# Substitutions in a nanobody directed at a Deinococcus EFTu/EF1A C-terminal domain protein

The target is a translation elongation factor EFTu/EF1A C-terminal domain-containing protein from Deinococcus, possibly represented here by a single domain. The site consists mainly of β-strands, with adjoining loops.

Target sequence: MQENRGKEQPDVAAEISYLSPDRGRKSGIQSGAWSHLHYQNETWHVWQHFKDTAWVWPGETHTVYLSFQYPLLQVGRLDVGTTFVLVEGARVVAYGKVTQLLHLAENTEQQRTSPFQEVQE

Starting binder, a 115-residue nanobody (VHH): QVQLQESGGGLVQAGGSLRLSCAASGSISDGDIMTWYRQAPGKQREWVATMYSDDFKDYASSVEGRFTLSRDNAKNTVYLQMNSLKPEDTAVYYCNLWRDGRSYWGQGTQVTVSS

A model of the two together, with the target as the first chain:
């Protein structure tokens, strides 16, 4: 399990379009939110960090940095162009597409090795 | 509860086409996520394609450009148009509906592509 890595060490960047209030959330989302991401029939826990704002609002589209709780489990499945939804309970609240693999590979290797071993490189 | 029925499988020559159907027992809505999987003998189930909405679809790299999702809401049916079929596409194809946090599965339809 990985900790929230903020804007400095996210796994991927994605373009995320948040649904309008009549379909999705009725309120905004603060940067750093703990969210559920669903793709390929599995649901994952992620942190969302917004590049240029502290808040995003229903109906908006933003570049979002994503950090998975378990980045290792995304290997072989997640790539540039991979699509997903964000869900809250049973409700789809956003559509997304991965635009960039940032630190996913690096964070996967850190998950396999201890921080002590990482320092020796 | 939702029941799903796949159809349209069969035996086809390499390079041929088939259209699979997944008929739902009730209306398919904007909150429903429809996914096709396939499983060949002795292999793990493989994701093929997902329809999040009419305008938001995704495909496995092995099928992109050859397979196309569509749906007919009047018939409560999602389609997988499979073109340029290859022997490696041979599998049982399953449709899945994800609704309200639950998955519903069809029984599967066999697709066999001969060389």
């Amino acid at each position: 399990m990985q900790e929230n890595r903020g804007k400095e060490q996210p796994d991927v960047a994605a373009e995320i379009s948040y649904l309008s209030p009549d379909r999705g959330r009725k309120s905004g989302i603060q940067s750093g939110a703990w969210s559920h991401l669903h793709y390929q029939n599995e649901t994952w826990h992620v942190w969302q960090h917004f590049k240029d704002t502290a808040w995003v609002w229903p109906g908006e589209t933003h570049t979002v940095y994503l950090s998975f709780q378990y980045p290792l489990l995304q290997v072989g499945r997640l790539d540039v162009g991979t699509t997903f939804v964000l869900v809250e309970g049973a409700r789809v609240v956003a559509y997304g597409k991965v635009t960039q693999l940032l630190h996913l590979a690096e964070n996967t290797e850190q998950q396999r090795t201890s921080p002590f071993q990482e320092v020796q490189e | 509860q939702v029941q799903l029925q796949e159809s349209g499988g069969g035996l086809v020559q390499a390079g041929g086409s088939l259209r699979l159907s997944c008929a739902a027992s009730g209306s398919i809505s904007d909150g429903d996520i429809m996914t096709w999987y396939r499983q060949a003998p002795g292999k793990q189930r493989e994701w093929v394609a997902t329809m999040y909405s009419d305008d938001f679809k995704d495909y496995a790299s092995s099928v992109e450009g050859r397979f196309t999702l569509s749906r007919d809401n009047a018939k409560n049916t999602v389609y997988l148009q499979m073109n340029s079929l290859k022997p490696e596409d041979t599998a049982v194809y399953y449709c899945n509906l994800w609704r309200d946090g639950r998955s519903y599965w069809g029984q599967g339809t066999q697709v066999t592509v001969s060389s």

All structures and binding outcomes here are computed predictions, not measurements. Numbering is sequential along each chain and follows no antibody scheme.

In the starting model, binder CDR2 residues Tyr52, Phe56 and Asp58 cover the strands around target Thr83 and Tyr95. Binder CDR3 reaches target His38, Asn41, Val87 and Ala90, while framework residues Tyr37 and Trp47 meet the target's Gln40–Asn41 loop. Each candidate is built on and compared with the current lead, the best design so far.

## p.Tyr52Asn + p.Phe56Trp + p.Lys57Leu

In binder CDR2, Tyr52 lies against target Thr83, Phe84 and Val85 and hydrogen-bonds to the Thr83 backbone. Phe56 touches target Thr83, Tyr95 and Gly96, while Lys57 has no stable partner. Introduce these substitutions and the result is a large predicted improvement in binding, making this candidate the current lead.

Asn52 hydrogen-bonds to target Thr83 and touches Val85 and Tyr95. Trp56 spans target Ser17, Tyr95, Gly96 and Lys97, and Leu57 grazes Thr83. Binder Asp30 gains a salt bridge to target Arg23, and Ile33 meets target Val85. Binder Tyr37 loses its bond to the target's Asn41 backbone, and Asp100 its packing against target Ala90. The broader indole plausibly covers the strands better, although this comparison cannot apportion credit.

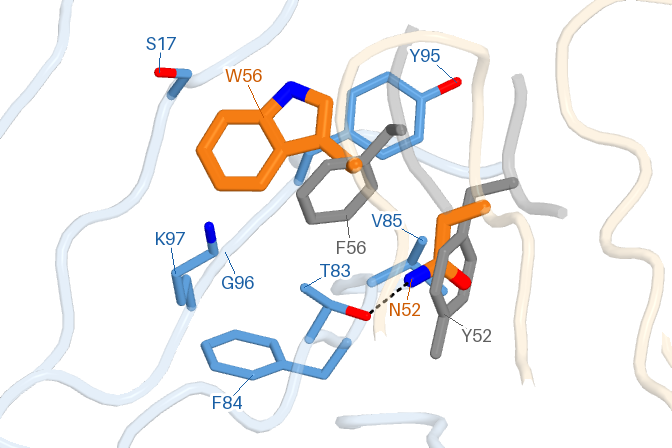
Binder p.Tyr52Asn + p.Phe56Trp, with old side chains gray, new ones orange, and target residues including Thr83, Val85 and Tyr95 blue. Here and below, any dashes link polar atoms that lie close in one sampled model; the text counts only contacts that most of the models share.

## p.Gly31Glu + p.Leu57Val + p.Asp100Ala

Binder Gly31 (CDR1), Leu57 (CDR2) and Asp100 (CDR3) only brush target Val92, Thr83 and Ala90, respectively. With these substitutions applied, predicted binding is greatly reduced, and the current lead stands. The candidate cannot be placed reliably on the target. Losing glycine's backbone freedom might distort CDR1, but no single cause is isolated.

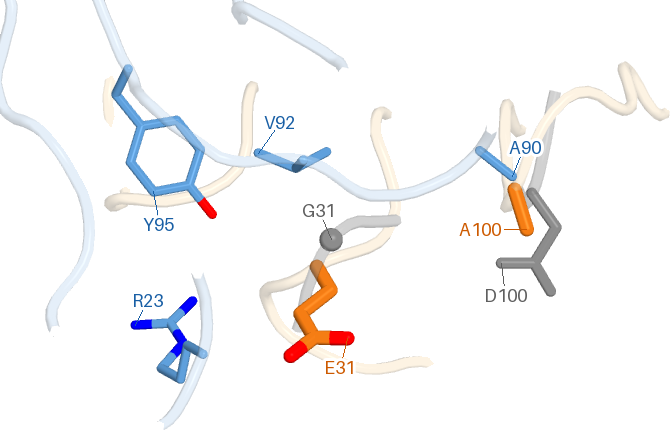
Binder p.Gly31Glu + p.Asp100Ala, overlaid on the earlier pose, with target Arg23, Ala90, Val92 and Tyr95.

## p.Asn96Ser

Asn96, in binder CDR3, makes marginal contact with target Asn41. Modelled binding after p.Asn96Ser is better than that of the current lead, and the substitution is carried forward. Ser96 hydrogen-bonds to target Asn41, and binder Tyr37 gains a bond to the same residue. The shorter side chain probably lets both hydroxyls settle around the target's amide.

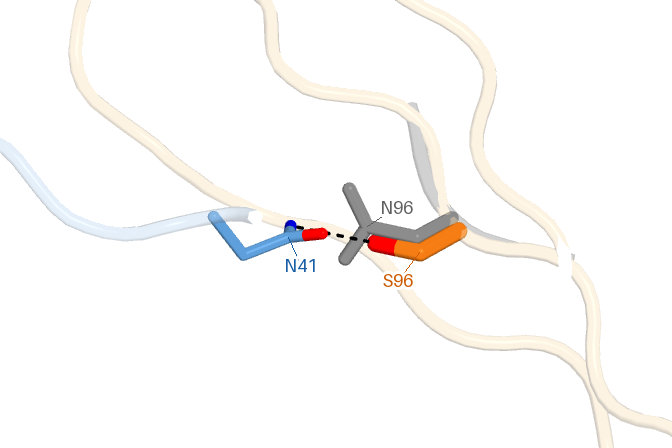
Binder p.Asn96Ser beside target Asn41.

## p.Trp98Tyr

Binder Trp98, in CDR3, rests against target His38 and Val87. As for p.Trp98Tyr, this candidate is predicted to bind far more loosely and is dropped. No dependable binding geometry emerges. Tyrosine remains aromatic, but its smaller ring and polar tip may be unable to cover the histidine and valine together.

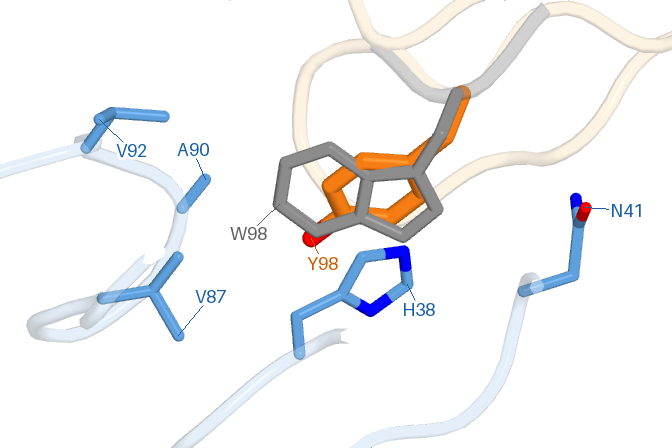
Binder p.Trp98Tyr, overlaid on the earlier pose, with target residues including His38 and Val87.

## p.Trp56Leu

In the current lead, CDR2 Trp56 lies across target Tyr95, Gly96 and Lys97. Introduce p.Trp56Leu and what follows is a steep decline in predicted binding, so tryptophan stays. The modelled complex is too uncertain to assign contacts. Target Gly96 has no side chain and probably leaves a flat surface that suits a broad ring better than branched leucine.

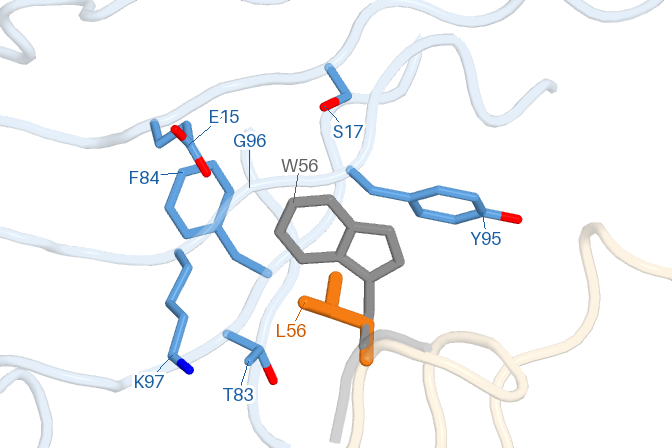
Binder p.Trp56Leu with target residues including Ser17, Tyr95, Gly96 and Lys97.

## p.Asp30Met + p.Ile33Trp + p.Leu57Thr

In binder CDR1, Asp30 forms a salt bridge with target Arg23, and Ile33 contacts target Val85. CDR2 Leu57 skims target Thr83. With these substitutions applied, binding is expected to fall sharply, and none is kept. The binder's position is unresolved. Methionine cannot preserve the charge pair and tryptophan may crowd target Val85, but the effects cannot be separated.

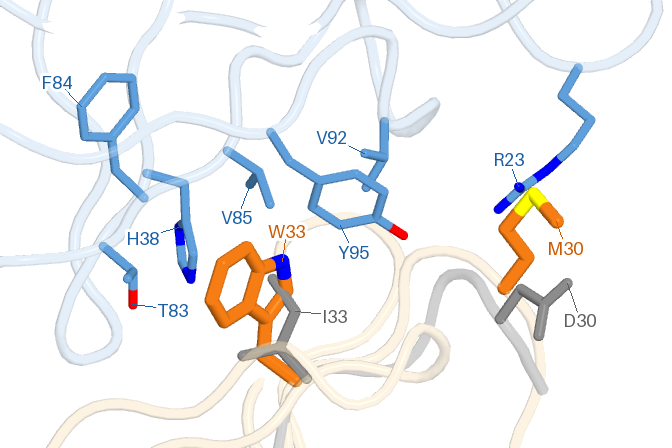
Binder p.Asp30Met + p.Ile33Trp, overlaid on the earlier pose, with target residues including Arg23 and Val85.

## p.Trp56Phe

This substitution returns binder Trp56, which covers target Tyr95, Gly96 and Lys97, to its starting identity. Computed binding after p.Trp56Phe is far worse than that of the current lead, which is retained.

Phe56 touches target Thr83, Tyr95 and Gly96 but misses Lys97, and binder Tyr37 loses its hydrogen bond to target Asn41. This reversion isolates one of the first candidate's substitutions and suggests that the indole's reach matters beyond aromaticity alone.

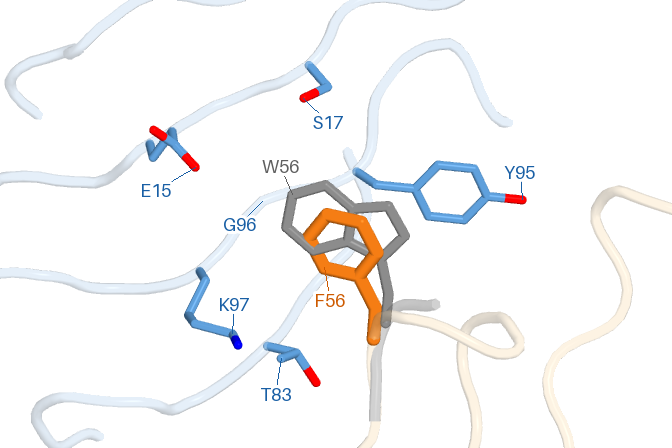
Binder p.Trp56Phe with target residues including Thr83, Tyr95, Gly96 and Lys97.

## p.Ile33Val + p.Asp100Ala + p.Ser103Asp

Binder Ile33 sits against target Val85. In CDR3, Asp100 grazes target Ala90 and Ser103 hydrogen-bonds to target Asn41. As for this combination, the candidate is modelled as binding much more loosely and is set aside. No trustworthy arrangement is obtained. Valine offers less nonpolar surface, and aspartate replaces a hydroxyl donor with a charge, though any of the substitutions could be responsible.

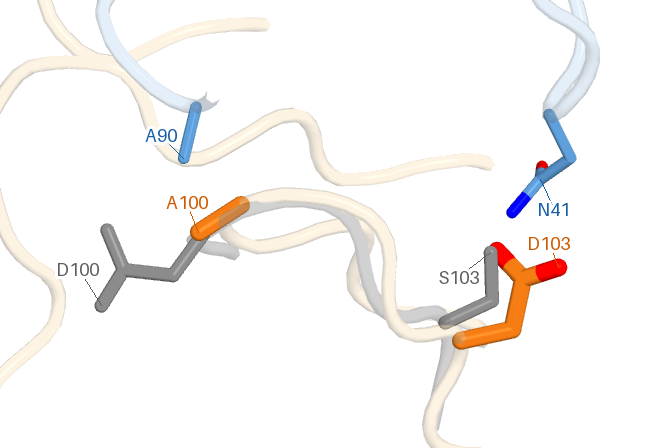
Binder p.Asp100Ala + p.Ser103Asp, overlaid on the earlier pose, with target Asn41 and Ala90.

## p.Asp58Ser

Binder Asp58, in CDR2, contacts target Thr82 and Thr83 and hydrogen-bonds to the Thr83 backbone. Introduce p.Asp58Ser and predicted binding improves, so this candidate becomes the current lead.

Ser58 preserves those contacts and adds a bond to the target's Thr83 side chain, while binder Asn52 now also nestles against that threonine. A small neutral hydroxyl, able to donate and accept hydrogen bonds, probably costs less to bury here than a carboxylate.

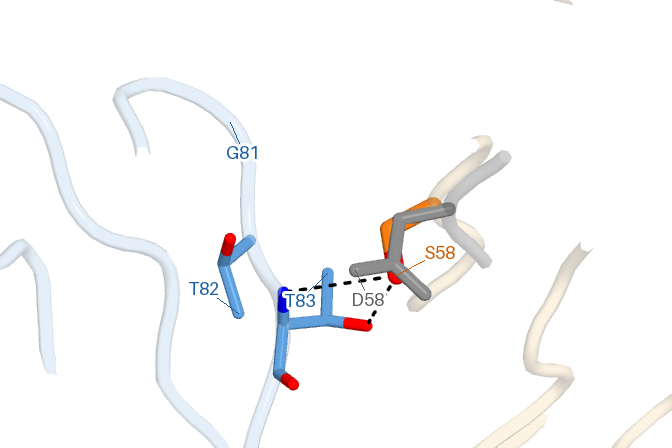
Binder p.Asp58Ser with target Gly81, Thr82 and Thr83.

## p.Arg99Gln

Arg99, in binder CDR3, has no persistent contact with the target. With p.Arg99Gln applied, predicted binding is roughly maintained, and the current lead is unchanged. Gln99 likewise finds no partner, which may explain the tolerance. A new hydrogen bond from the binder's Gly31 backbone to target Tyr95 brings no evident benefit.

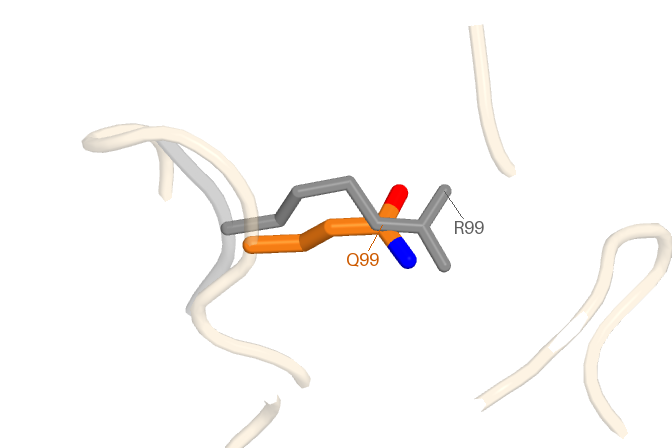
Binder p.Arg99Gln, with no target residue near enough to be drawn.

## p.Ile33Phe

Binder Ile33 makes a nonpolar contact from CDR1 to target Val85. Predicted binding after p.Ile33Phe is much worse than that of the current lead, so isoleucine remains. The candidate has no well-defined placement. A rigid ring may be too bulky here, consistent with the earlier combination containing Trp33, although bulk cannot explain the one containing Val33.

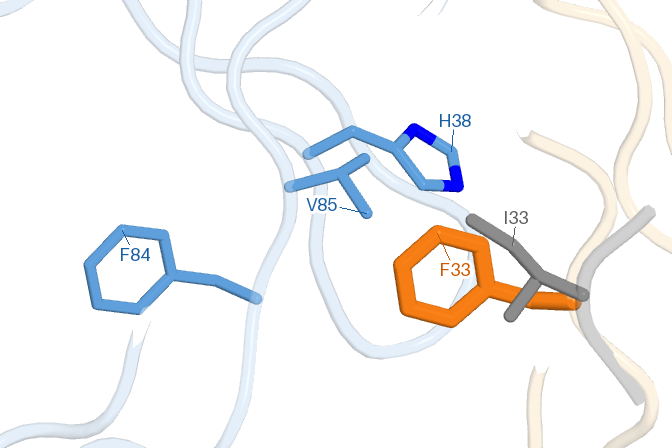
Binder p.Ile33Phe, overlaid on the earlier pose, with target His38, Phe84 and Val85.

## p.Trp98Thr

Here a small polar residue replaces binder Trp98, which leans on target His38 and Val87. In the case of p.Trp98Thr, far looser binding is predicted, and the candidate is discarded. Its contacts cannot be read with confidence. Since tyrosine also fares poorly, this patch probably needs the size and shape of the indole.

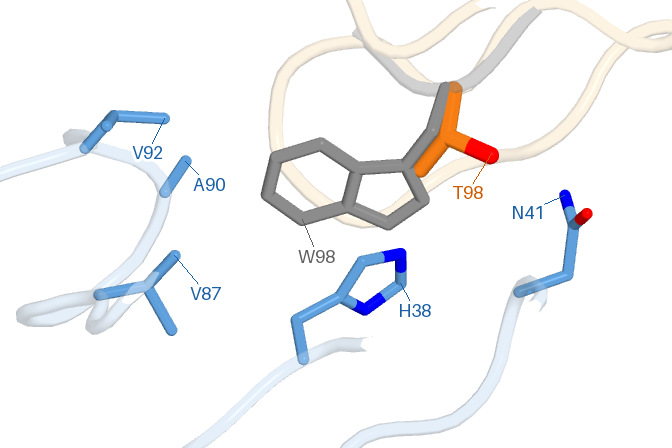
Binder p.Trp98Thr, overlaid on the earlier pose, with target residues including His38 and Val87.

## p.Trp56Lys

Binder Trp56 now contacts target Ser17, Thr83, Tyr95, Gly96 and Lys97. Introduce p.Trp56Lys and the result is a large decline in computed binding, leaving the current lead in place. No convincing complex is found. Like leucine and phenylalanine, lysine lacks the indole's broad face, which is the likely common problem. Its charge may also be unwelcome near target Lys97.

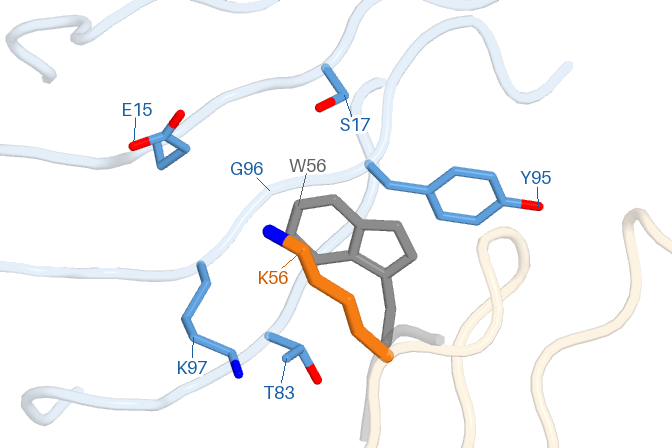
Binder p.Trp56Lys, overlaid on the earlier pose, with target residues including Tyr95, Gly96 and Lys97.

## p.Gly101Met

Gly101, in binder CDR3, scarcely reaches target Ala90. With p.Gly101Met applied, binding is expected to stay about the same, and the substitution is not adopted. Met101 lies against target Gly89 and Ala90, but this peripheral contact may only just repay the cost of ordering a flexible side chain.

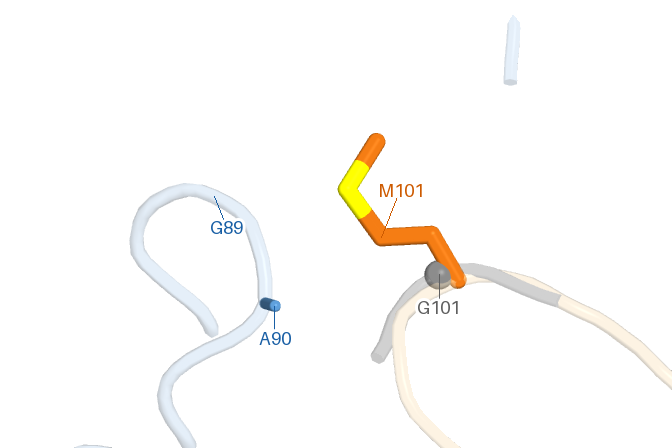
Binder p.Gly101Met with target Gly89 and Ala90.

## p.Ser53Thr

Binder Ser53, in CDR2, abuts target Tyr95. Modelled binding after p.Ser53Thr is worse than that of the current lead, so serine is kept. Thr53 still touches target Tyr95, but binder Asn52 loses its packing against target Thr83, and binder Ser58 loses its bond to that residue's backbone. The added methyl group may nudge CDR2 out of register.

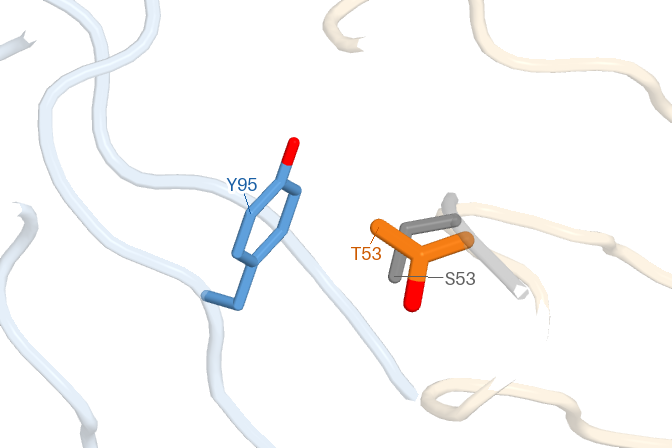
Binder p.Ser53Thr beside target Tyr95.

## p.Leu57Asp

Binder Leu57 makes only glancing contact with target Thr83 and Lys97. As for p.Leu57Asp, this candidate is predicted to bind more loosely and is not retained. Asp57 touches the same residues just as lightly, forming no salt bridge with target Lys97. Binder Asp30 and Asn52 lose their packing against target Arg23 and Thr83, respectively. The local contacts do not explain the decline, which may reflect a shift in how the loops sit.

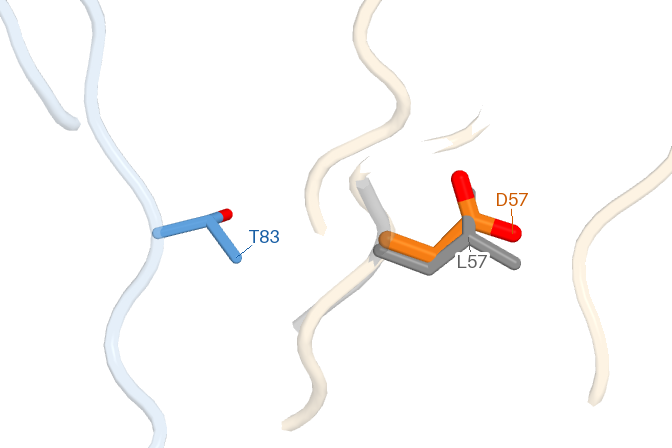
Binder p.Leu57Asp beside target Thr83.

## p.Tyr52Asn + p.Phe56Trp + p.Lys57Leu + p.Asp58Ser + p.Asn96Ser

The best design overall carries these five substitutions. It is predicted to bind far better than the starting nanobody, and its interface is modelled with confidence.

Final sequence: QVQLQESGGGLVQAGGSLRLSCAASGSISDGDIMTWYRQAPGKQREWVATMNSDDWLSYASSVEGRFTLSRDNAKNTVYLQMNSLKPEDTAVYYCSLWRDGRSYWGQGTQVTVSS

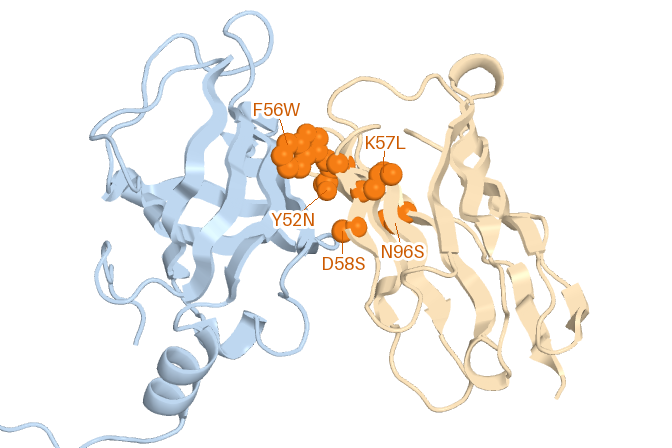
The whole final complex, with the target pale blue, the binder pale orange, and side chains that differ from the start as orange spheres.

The predictions favor tryptophan at binder positions 56 and 98, the first over the target's Tyr95–Lys97 strand and the second against target His38 and Val87. Every replacement tried at either position sharply lowers predicted binding, even an aromatic one. Against target Val85, they favor isoleucine at binder position 33 over a bulky ring.

At the polar contacts, small hydroxyl-bearing side chains are preferred: binder Ser58 at target Thr83, and binder Ser96 at target Asn41. Binder Asn52, Tyr37 and Ser103 add hydrogen bonds, and Asp30, Trp47 and Trp105 add packing, although none of these is tested alone.

Binder positions 99 and 101 tolerate the substitutions tried without benefit, so an extra contact need not mean a better design. The predictions favor keeping both tryptophans and the serine hydrogen bonds, while avoiding aromatic bulk at binder position 33, branching at 53 and a negative charge at 57.